The starting design is a nanobody modelled against protein Smf from Geodia barretti. Its long CDR3 runs alongside a target strand, while CDR1, CDR2 and part of the framework gather around a neighbouring helical patch. Every structure and outcome here comes from prediction, and nothing has been measured at the bench.

The target sequence: MTTSTDQAKYWVAFNRISTIGRARFAILESYFGDLETAWRAGSSDLAAAGLDQRSVRAIVSRRPSISPDAEWERLEKLGIDAITVRDPAYPSLLREVYDYPPVLYVKAQYPA

The starting nanobody: QVQLQESGGGLVQAGGSLRLSCAASGSIFNIYIMGWYRQAPGKEREFVAGINSNGSTFYADSVKGRFTISRDNAKNTVYLQMNSLKPEDTAVYYCAVLLRLDDGTIDGRPVFDYYWGQGTQVTVSS

Structure prediction before any mutation:
């Protein structure tokens, strides 16, 4: 299951916030460099990154109840792989779709 | 469980044509994307072409204008028409399917299955 670094769990954590889709992932990544840094950012820095007020409020209000480590463990127990668009394992054919999912959830059924 | 069966590979002269087929069988039909990848000896697997459920098509730059992907939803089959073949197109061609699971979500996000076929050899001689 573990195909990613400690960074992928922050992508999963942000994916729990319904207002955060492809465009807002791109904003966060571009401004902060990585999603771990973005996860720790205050509301003023999130706004400076270019997020709308609704998205800033959603992040600030939701993240105290979201643990990236717990989210990752939950996926492992469900047999679900989370593949971010930055992971080499991310299907190339999805990169060509305009509104590709930044985090792809795949059933971990490809054992030997 | 979904099974993918590629066919249509073979040996062809440069400038020739081949048509690959990939039939999906097994599970409930809910295919999100079907496509083709290829892998030449000593190289990494690379994307060739894909087609969405809405019929939109996508191609790698190296095959644009020469290859055409299409599908027959009634047969759960995707086709790759390969024209103007070059020796550089020599590879094992793999069908791939991303299938959306209709009974599972993670926090409102869809969950997928991702399947690969066994591959079919295409050899283009000069």
């Amino acid at each position: 299951m573990t195909t990613s670094t400690d960074q992928a769990k922050y992508w999963v954590a942000f994916n729990r916030i319904s207002t955060i889709g492809r465009a807002r992932f791109a904003i966060l990544e571009s401004y902060f460099g990585d999603l771990e840094t973005a996860w720790r950012a205050g509301s003023s820095d999130l706004a400076a990154a270019g997020l709308d007020q609704r998205s800033v409020r959603a992040i600030v209000s939701r993240r105290p109840s979201i643990s990236p480590d717990a989210e990752w463990e939950r996926l492992e127990k469900l047999g679900i792989d989370a593949i971010t668009v930055r992971d080499p394992a991310y299907p190339s054919l999805l990169r060509e779709v305009y509104d590709y999912p930044p985090v792809l959830y795949v059933k971990a059924q490809y054992p030997a | 469980q979904v099974q993918l069966q590629e066919s249509g590979g073979g040996l062809v002269q440069a400038g020739g044509s081949l048509r690959l087929s990939c039939a999906a069988s097994g599970s409930i039909f809910n295919i999100y994307i079907m496509g083709w990848y290829r892998q030449a000896p000593g190289k990494e697997r690379e994307f060739v072409a894909g087609i969405n459920s809405n019929g939109s098509t996508f191609y790698a730059d190296s095959v644009k204008g020469r290859f055409t992907i299409s599908r027959d939803n009634a047969k759960n089959t995707v086709y790759l028409q390969m024209n103007s073949l070059k020796p550089e197109d020599t590879a094992v061609y793999y069908c791939a399917v991303l299938l959306r699971l209709d009974d599972g979500t993670i926090d409102g996000r869809p969950v997928f299955d991702y399947y690969w076929g066994q591959g079919t050899q295409v050899t283009v001689s000069s």

Numbering is sequential along each chain, with no antibody scheme. The binder's Tyr32, Ile33, Tyr37, Phe47 and Phe58 cover the target's Ser92 to Val97, and its Phe112 makes backbone hydrogen bonds with the target's Tyr105 and Lys107. Each step is compared with the parent sequence, the best design so far. Substitutions always refer to the binder.

Is Val111Ile/Phe112Leu, in CDR3, expected to raise or lower affinity? It is expected to lower it, so the parent stays. Position 111 moves from the target's Tyr105 to its Ile80 and Val106. Leu112 keeps the backbone bonds and the contact with target Leu104, and binder Asp103 gains a salt bridge to target Lys107. A leucine may cover less surface than the ring did, but this step cannot separate the substitutions.

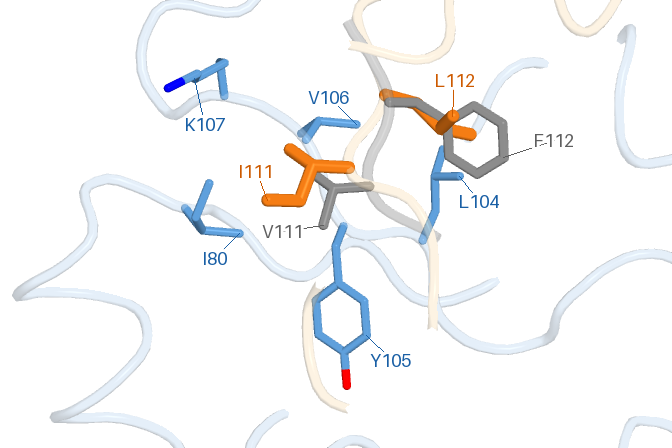
Val111Ile/Phe112Leu near target Ile80 and Leu104 to Lys107, with old side chains gray, new ones orange and target residues blue. Dashes in these pictures mark polar contacts in a single prediction; the discussion ignores those that don't recur across predictions.

Before we order Ser53Trp/Phe58Tyr, in CDR2, does it hurt predicted binding? No, it helps, and this becomes the parent sequence. Position 53 has no lasting contact before or after, while Tyr58 keeps the target's Val97 but lets go of Glu96. Farther away, binder Asp113 gains a hydrogen bond to the backbone of target Ala108, and binder Tyr114 pairs its backbone with target Ala108 and Tyr110. That longer pairing may explain the gain, though neither substitution can claim it alone.

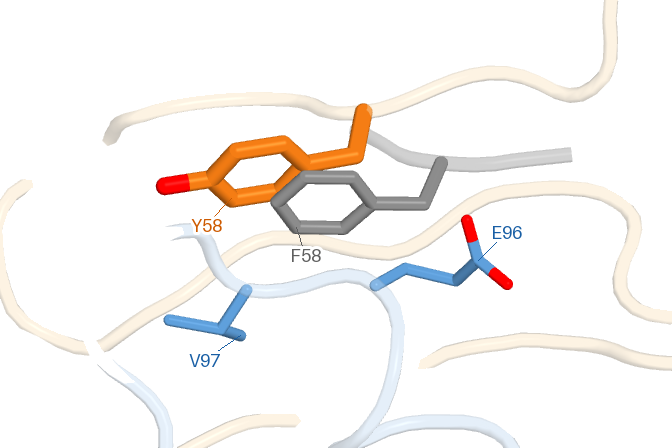
Phe58Tyr beside target Glu96 and Val97.

What would you expect Ile106Asp to do to binding strength? Probably nothing, according to the prediction, and it is not kept. This CDR3 isoleucine rests against the target's Leu75, Ile80 and Tyr105. Aspartate gives that up for a salt bridge with target Arg74, and new contacts appear with target Val106 and Ala112. The gains seem to offset the lost hydrophobic packing.

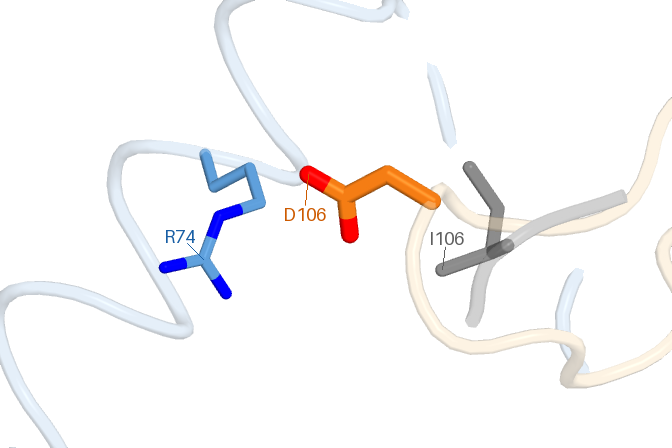
Ile106Asp and target Arg74, with the old binder laid onto the new pose.

Does Val111Ile alone hold the target more firmly than the parent does? No, just as firmly in the model, so valine stays. Both side chains touch the target's Ile80 and Tyr105. This points toward Phe112Leu as the earlier problem, although the parent has changed since then.

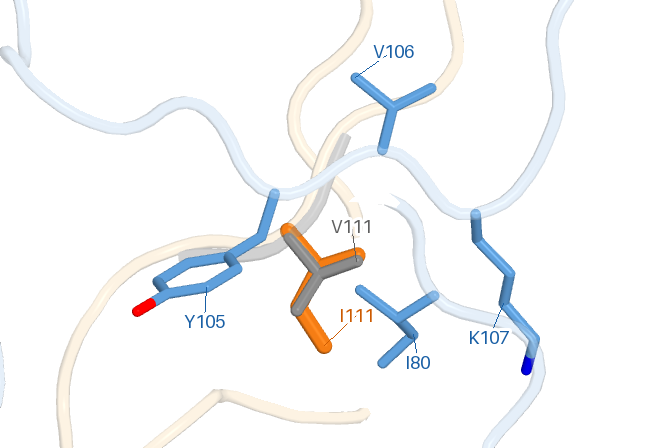
Val111Ile among target Ile80, Tyr105, Val106 and Lys107.

Should Gly50Arg/Leu101Ile enhance or reduce affinity? The prediction is a reduction, and the pair is dropped. In CDR2, Gly50 only grazes the target's Leu93, whereas arginine bonds to the backbone of Leu93 and Glu96 and reaches Val97. In CDR3, Ile101 meets target Lys107 as leucine did. However, binder Tyr114 loses its backbone pairing, which may outweigh the new bonds.

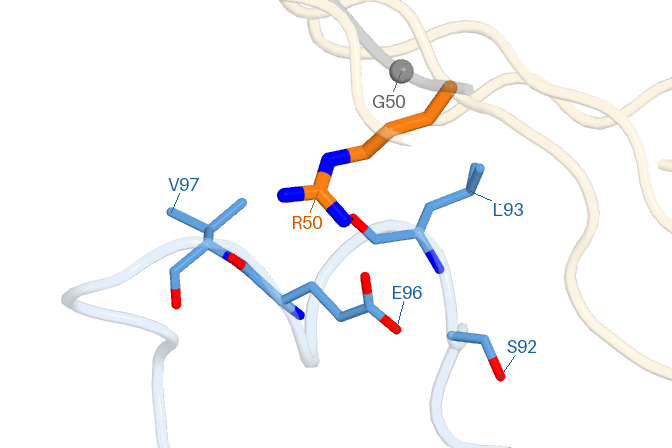
Gly50Arg beside target Ser92, Leu93, Glu96 and Val97.

Would ordering Leu98His/Tyr115Glu cost us predicted binding? Yes, a great deal, so the parent stands. In CDR3, Leu98 sits against the target's Leu94 and Leu104, and Tyr115 against its Tyr110. The variant has no reliable placement, leaving no new contacts to read. More polar side chains plausibly suit these hydrophobic partners poorly, but either change could be responsible.

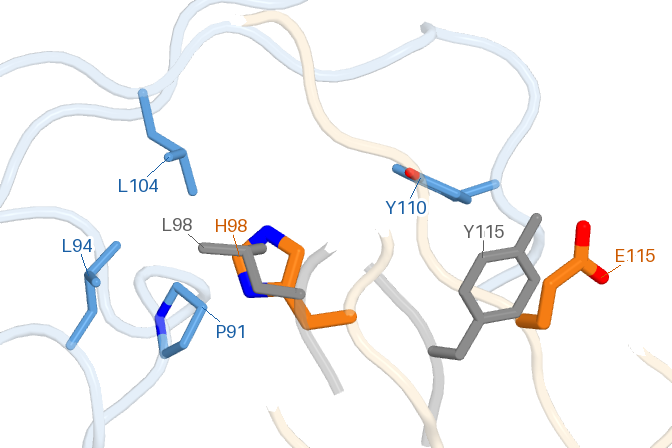
Leu98His/Tyr115Glu with target Pro91, Leu94, Leu104 and Tyr110.

What might Tyr32Lys, in CDR1, do to binding? It is predicted to weaken it and is set aside. The tyrosine leans on the target's Leu94, while lysine finds no consistent partner, and binder Tyr115 also comes away from target Tyr110. A flexible, charged chain is probably a poor replacement for a ring lying over a leucine.

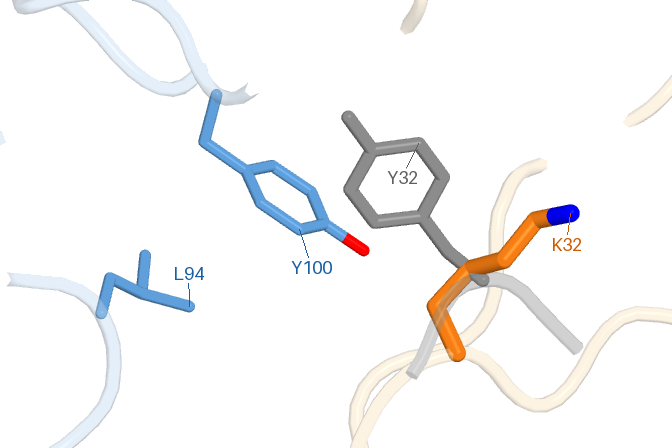
Tyr32Lys near target Leu94 and Tyr100.

Does Leu101Tyr/Tyr115Phe give a firmer grip than the parent? No, the modelled grip is looser, and we keep the parent. Tyr101 still meets the target's Lys107, but Phe115 leaves its Tyr110. Binder Asp113 now touches target Lys107, and both it and Tyr114 lose their bonds to the target backbone. The end of CDR3 seems to loosen, though we cannot tell which substitution does it.

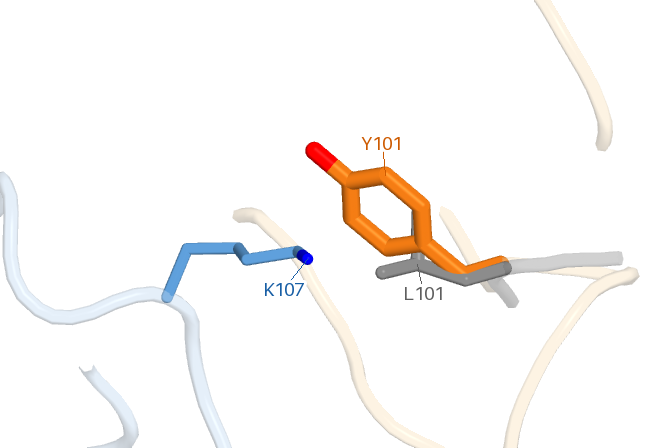
Leu101Tyr beside target Lys107.

Is Gly50Val expected to raise affinity or lower it? It is expected to lower it, so glycine stays. Valine turns a glancing touch with the target's Leu93 into real packing, and nothing is visibly lost. The contacts don't explain this result, although a branched side chain could crowd the spot or strain the binder's backbone.

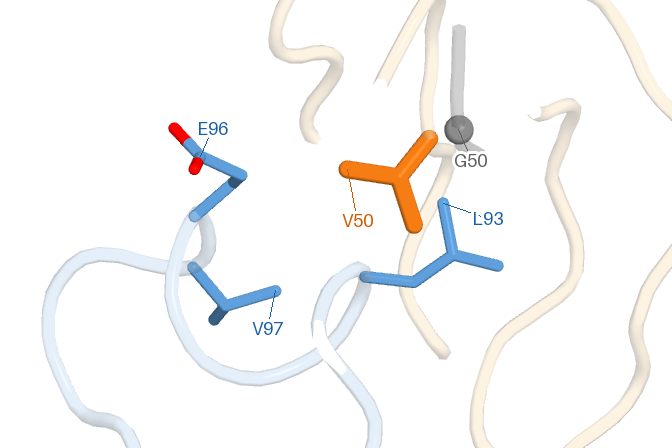
Gly50Val near target Leu93, Glu96 and Val97.

If we order Gly50Arg by itself, does predicted binding suffer? Yes, and it is discarded. Arginine again bonds to the backbone of target Leu93 and lies against Glu96 and Val97. Again binder Tyr114 loses its backbone pairing, and now Trp116 loses its bond to target Tyr110 too. So Leu101Ile is not needed for the decline. With both valine and arginine faring worse, position 50 appears to need glycine's small size or backbone freedom.

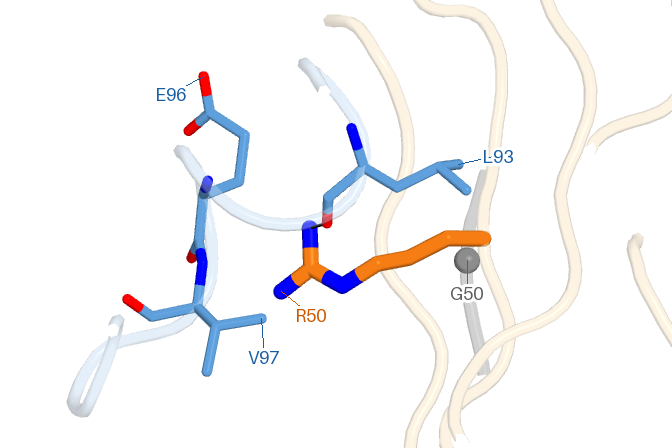
Gly50Arg alone, with target Leu93, Glu96 and Val97.

What would you expect from Phe112Met/Tyr115Ile? Predicted binding weakens sharply, and the parent is unchanged. Met112 preserves the backbone bonds and the contact with target Leu104, but Ile115 leaves target Tyr110 and only brushes Gln109. Binder Asp113 and Tyr114 lose their bonds to the target backbone, despite small gains elsewhere. Both aromatic rings go at once, so their individual worth remains uncertain.

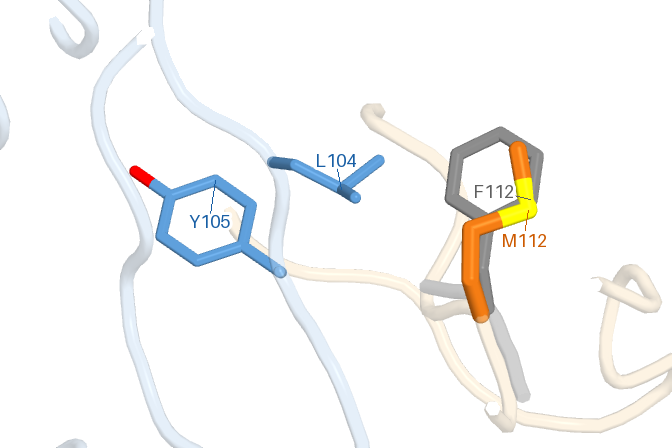
Phe112Met beside target Leu104 and Tyr105.

Does Asp107Gly, in CDR3, leave the target more firmly bound? Yes, the model says it does, and this is the new parent sequence. Aspartate forms salt bridges with the target's Arg16 and Arg74, but also sits near its negatively charged Glu71. Glycine hardly reaches either arginine, while binder Arg109 gains hydrogen bonds to target Asn15 and the backbone of Ile17 and Ile20. Exposed salt bridges are often worth little, and removing the repulsion or freeing the loop may let Arg109 settle in.

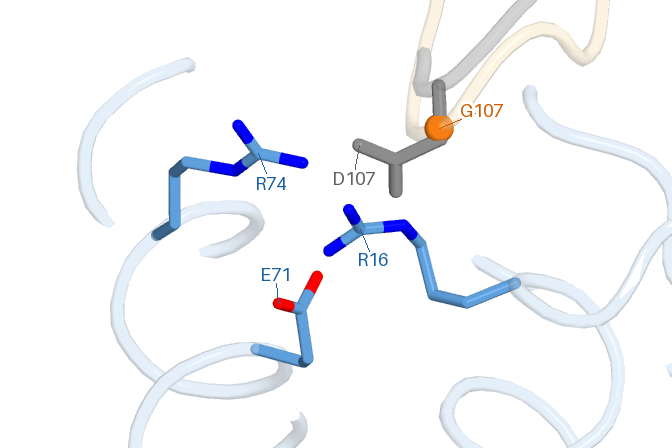
Asp107Gly among target Arg16, Glu71 and Arg74.

Is Phe29Ser, in CDR1, likely to enhance or reduce affinity? It is predicted to enhance it, and it joins the parent sequence. Neither side chain makes a persistent contact with the target, so the interface offers no explanation. An indirect effect on the loop's shape is only a guess.

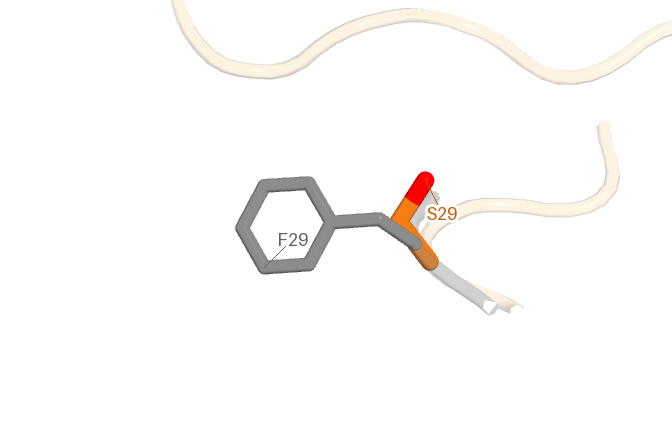
Phe29Ser, with no target residue close enough to draw.

Would ordering Ile106Val hurt predicted binding? No, it is essentially neutral, and isoleucine stays. Valine still reaches the target's Leu75, Ile80 and Tyr105, so the extra carbon seems to matter little.

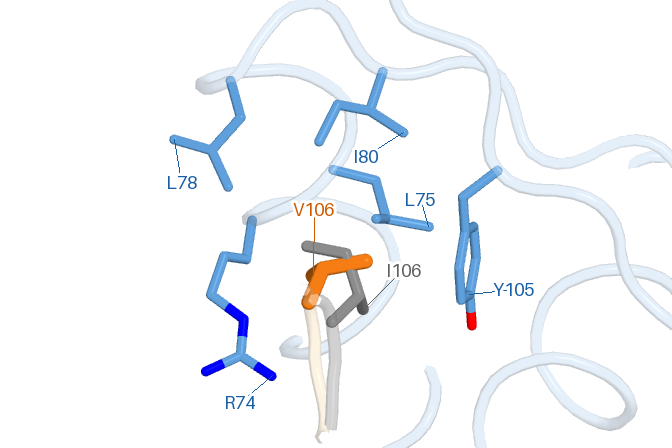
Ile106Val with target Arg74, Leu75, Leu78, Ile80 and Tyr105.

What should Tyr58Asp do to binding strength? It is predicted to weaken it greatly and is rejected. Tyrosine lies over the target's Glu96 and Val97, whereas aspartate touches Leu93 and puts a negative charge near Glu96. The binder shifts, with its Phe47 leaving target Leu93 and Glu96, and its Leu98 leaving target Leu94. Losing the ring and adding repulsion probably both contribute.

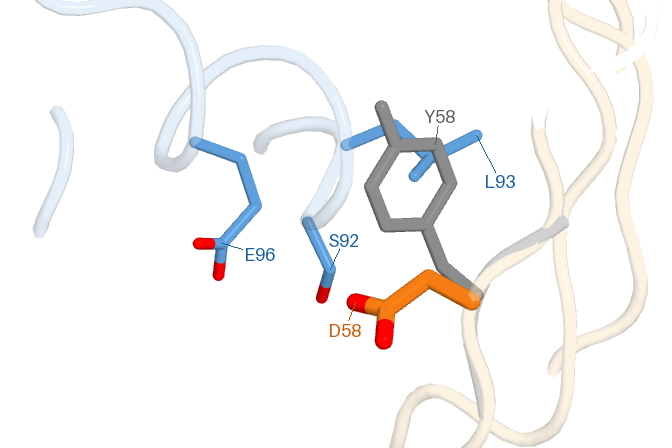
Tyr58Asp near target Ser92, Leu93 and Glu96, with the old binder laid onto the new pose.

Does Ser56Gly/Ile106Val bind more firmly than the parent? It is modelled as about equally firm and is not carried forward. Position 56, in CDR2, has no regular target contact either way. Val106 keeps the target's Leu75 and Tyr105 while missing Ile80, another sign that this position is forgiving.

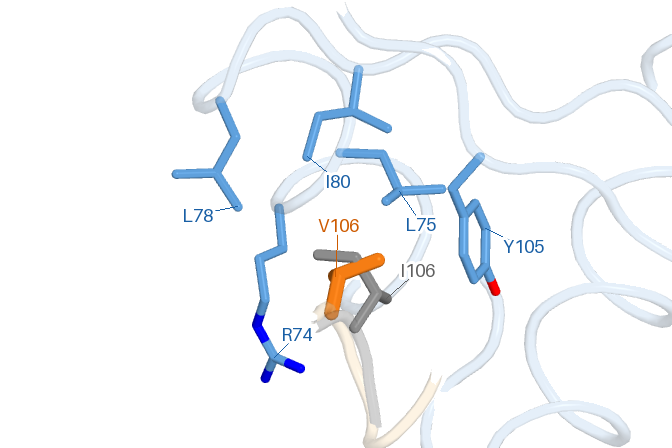
Ile106Val from this pair, with target Arg74, Leu75, Leu78, Ile80 and Tyr105.

Is Ala96Leu, at the base of CDR3, expected to raise or lower affinity? It is expected to lower it by a wide margin, so alanine remains. Alanine just skims the target's Leu93, and leucine makes no stable contact at all. Hydrogen bonds to target Ser92 and Gln109 appear, but binder Leu98 loses target Leu104 and binder Asp113 loses target Ala108. The added bulk may displace the loop from its base.

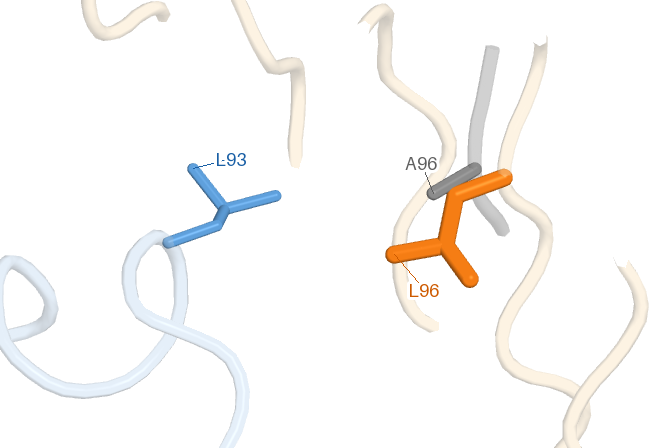
Ala96Leu near target Leu93.

Before ordering Tyr58Asp/Asp113Glu, should we expect binding to suffer? Yes, and the parent stays. Asp58 touches the target's Leu93 and now bonds to its Ser92, but the binder shifts again, with the same losses at its Phe47 and Leu98. Glu113 trades the hydrogen bond to target Ala108 for contact with Lys107. The drop is milder than with Tyr58Asp alone, and the missing ring is a likely common cause.

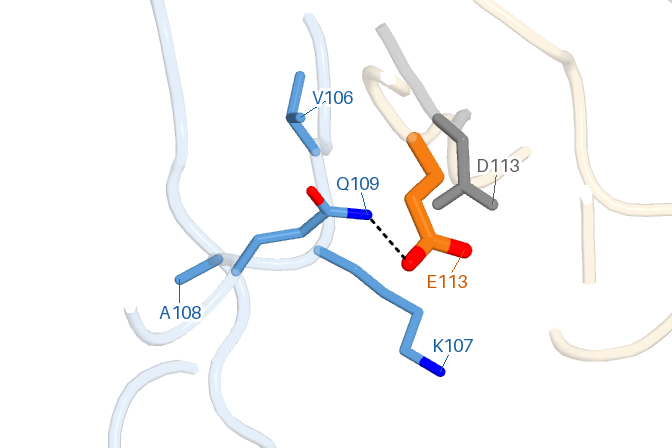
Asp113Glu beside target Val106, Lys107, Ala108 and Gln109.

What would you expect Leu98Tyr to do? It probably weakens binding, by the prediction, and is not kept. Leucine spans the target's Leu94 and Leu104. Tyrosine abandons Leu104 for Pro91 and Leu93 while keeping Leu94, and binder Tyr114 loses both target Pro91 and its backbone pairing. The larger ring seems to take space its neighbour needs.

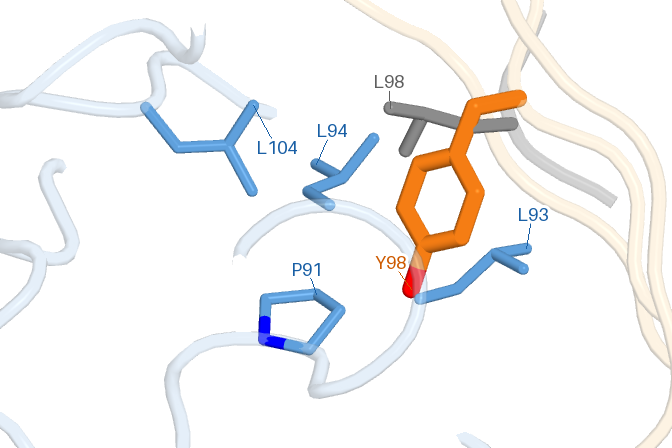
Leu98Tyr among target Pro91, Leu93, Leu94 and Leu104.

The best design overall carries Phe29Ser/Ser53Trp/Phe58Tyr/Asp107Gly. It is predicted to bind far better than the start, with a confidently modelled interface.

Its sequence: QVQLQESGGGLVQAGGSLRLSCAASGSISNIYIMGWYRQAPGKEREFVAGINWNGSTYYADSVKGRFTISRDNAKNTVYLQMNSLKPEDTAVYYCAVLLRLDDGTIGGRPVFDYYWGQGTQVTVSS

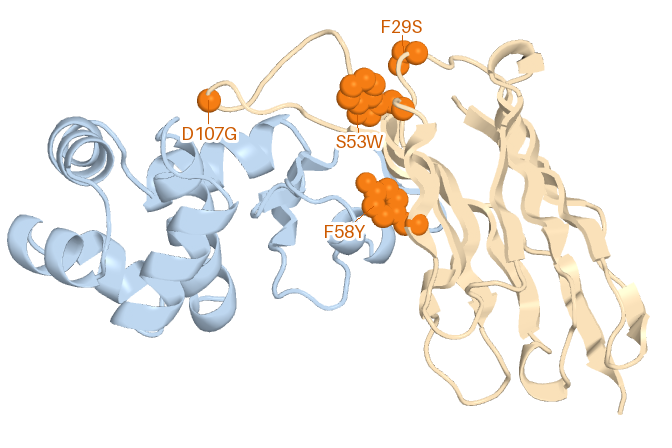
The final complex, with the target pale blue, the binder pale orange and side chains that differ from the start as orange spheres.

So what does this target want? The predictions favor a CDR3 whose backbone pairs with the target's Tyr105 to Tyr110 through binder Phe112 and Tyr114, helped by Asp113. Several weaker variants lose part of that pairing, even while gaining contacts elsewhere. Keeping Phe112 and Tyr115 looks prudent, though they were only changed in pairs and Tyr115 has no steady contact in the final model.

Over the target's Ser92 to Val97, the predictions favor aromatic rings at binder positions 32 and 58, and a leucine at 98 bridging target Leu94 and Leu104. Binder Ile33, Tyr37 and Phe47 also cover this patch, but were never varied. The same goes for Arg109, whose hydrogen bonds around target Asn15 grow with the favored glycine at binder position 107. Binder positions 106 and 111 accept isoleucine or valine, and 106 even tolerates aspartate.

The changes to avoid, on these predictions, are added bulk at binder Gly50, Ala96 or Leu98, lysine in place of Tyr32, and a negative charge at 58 next to the target's Glu96.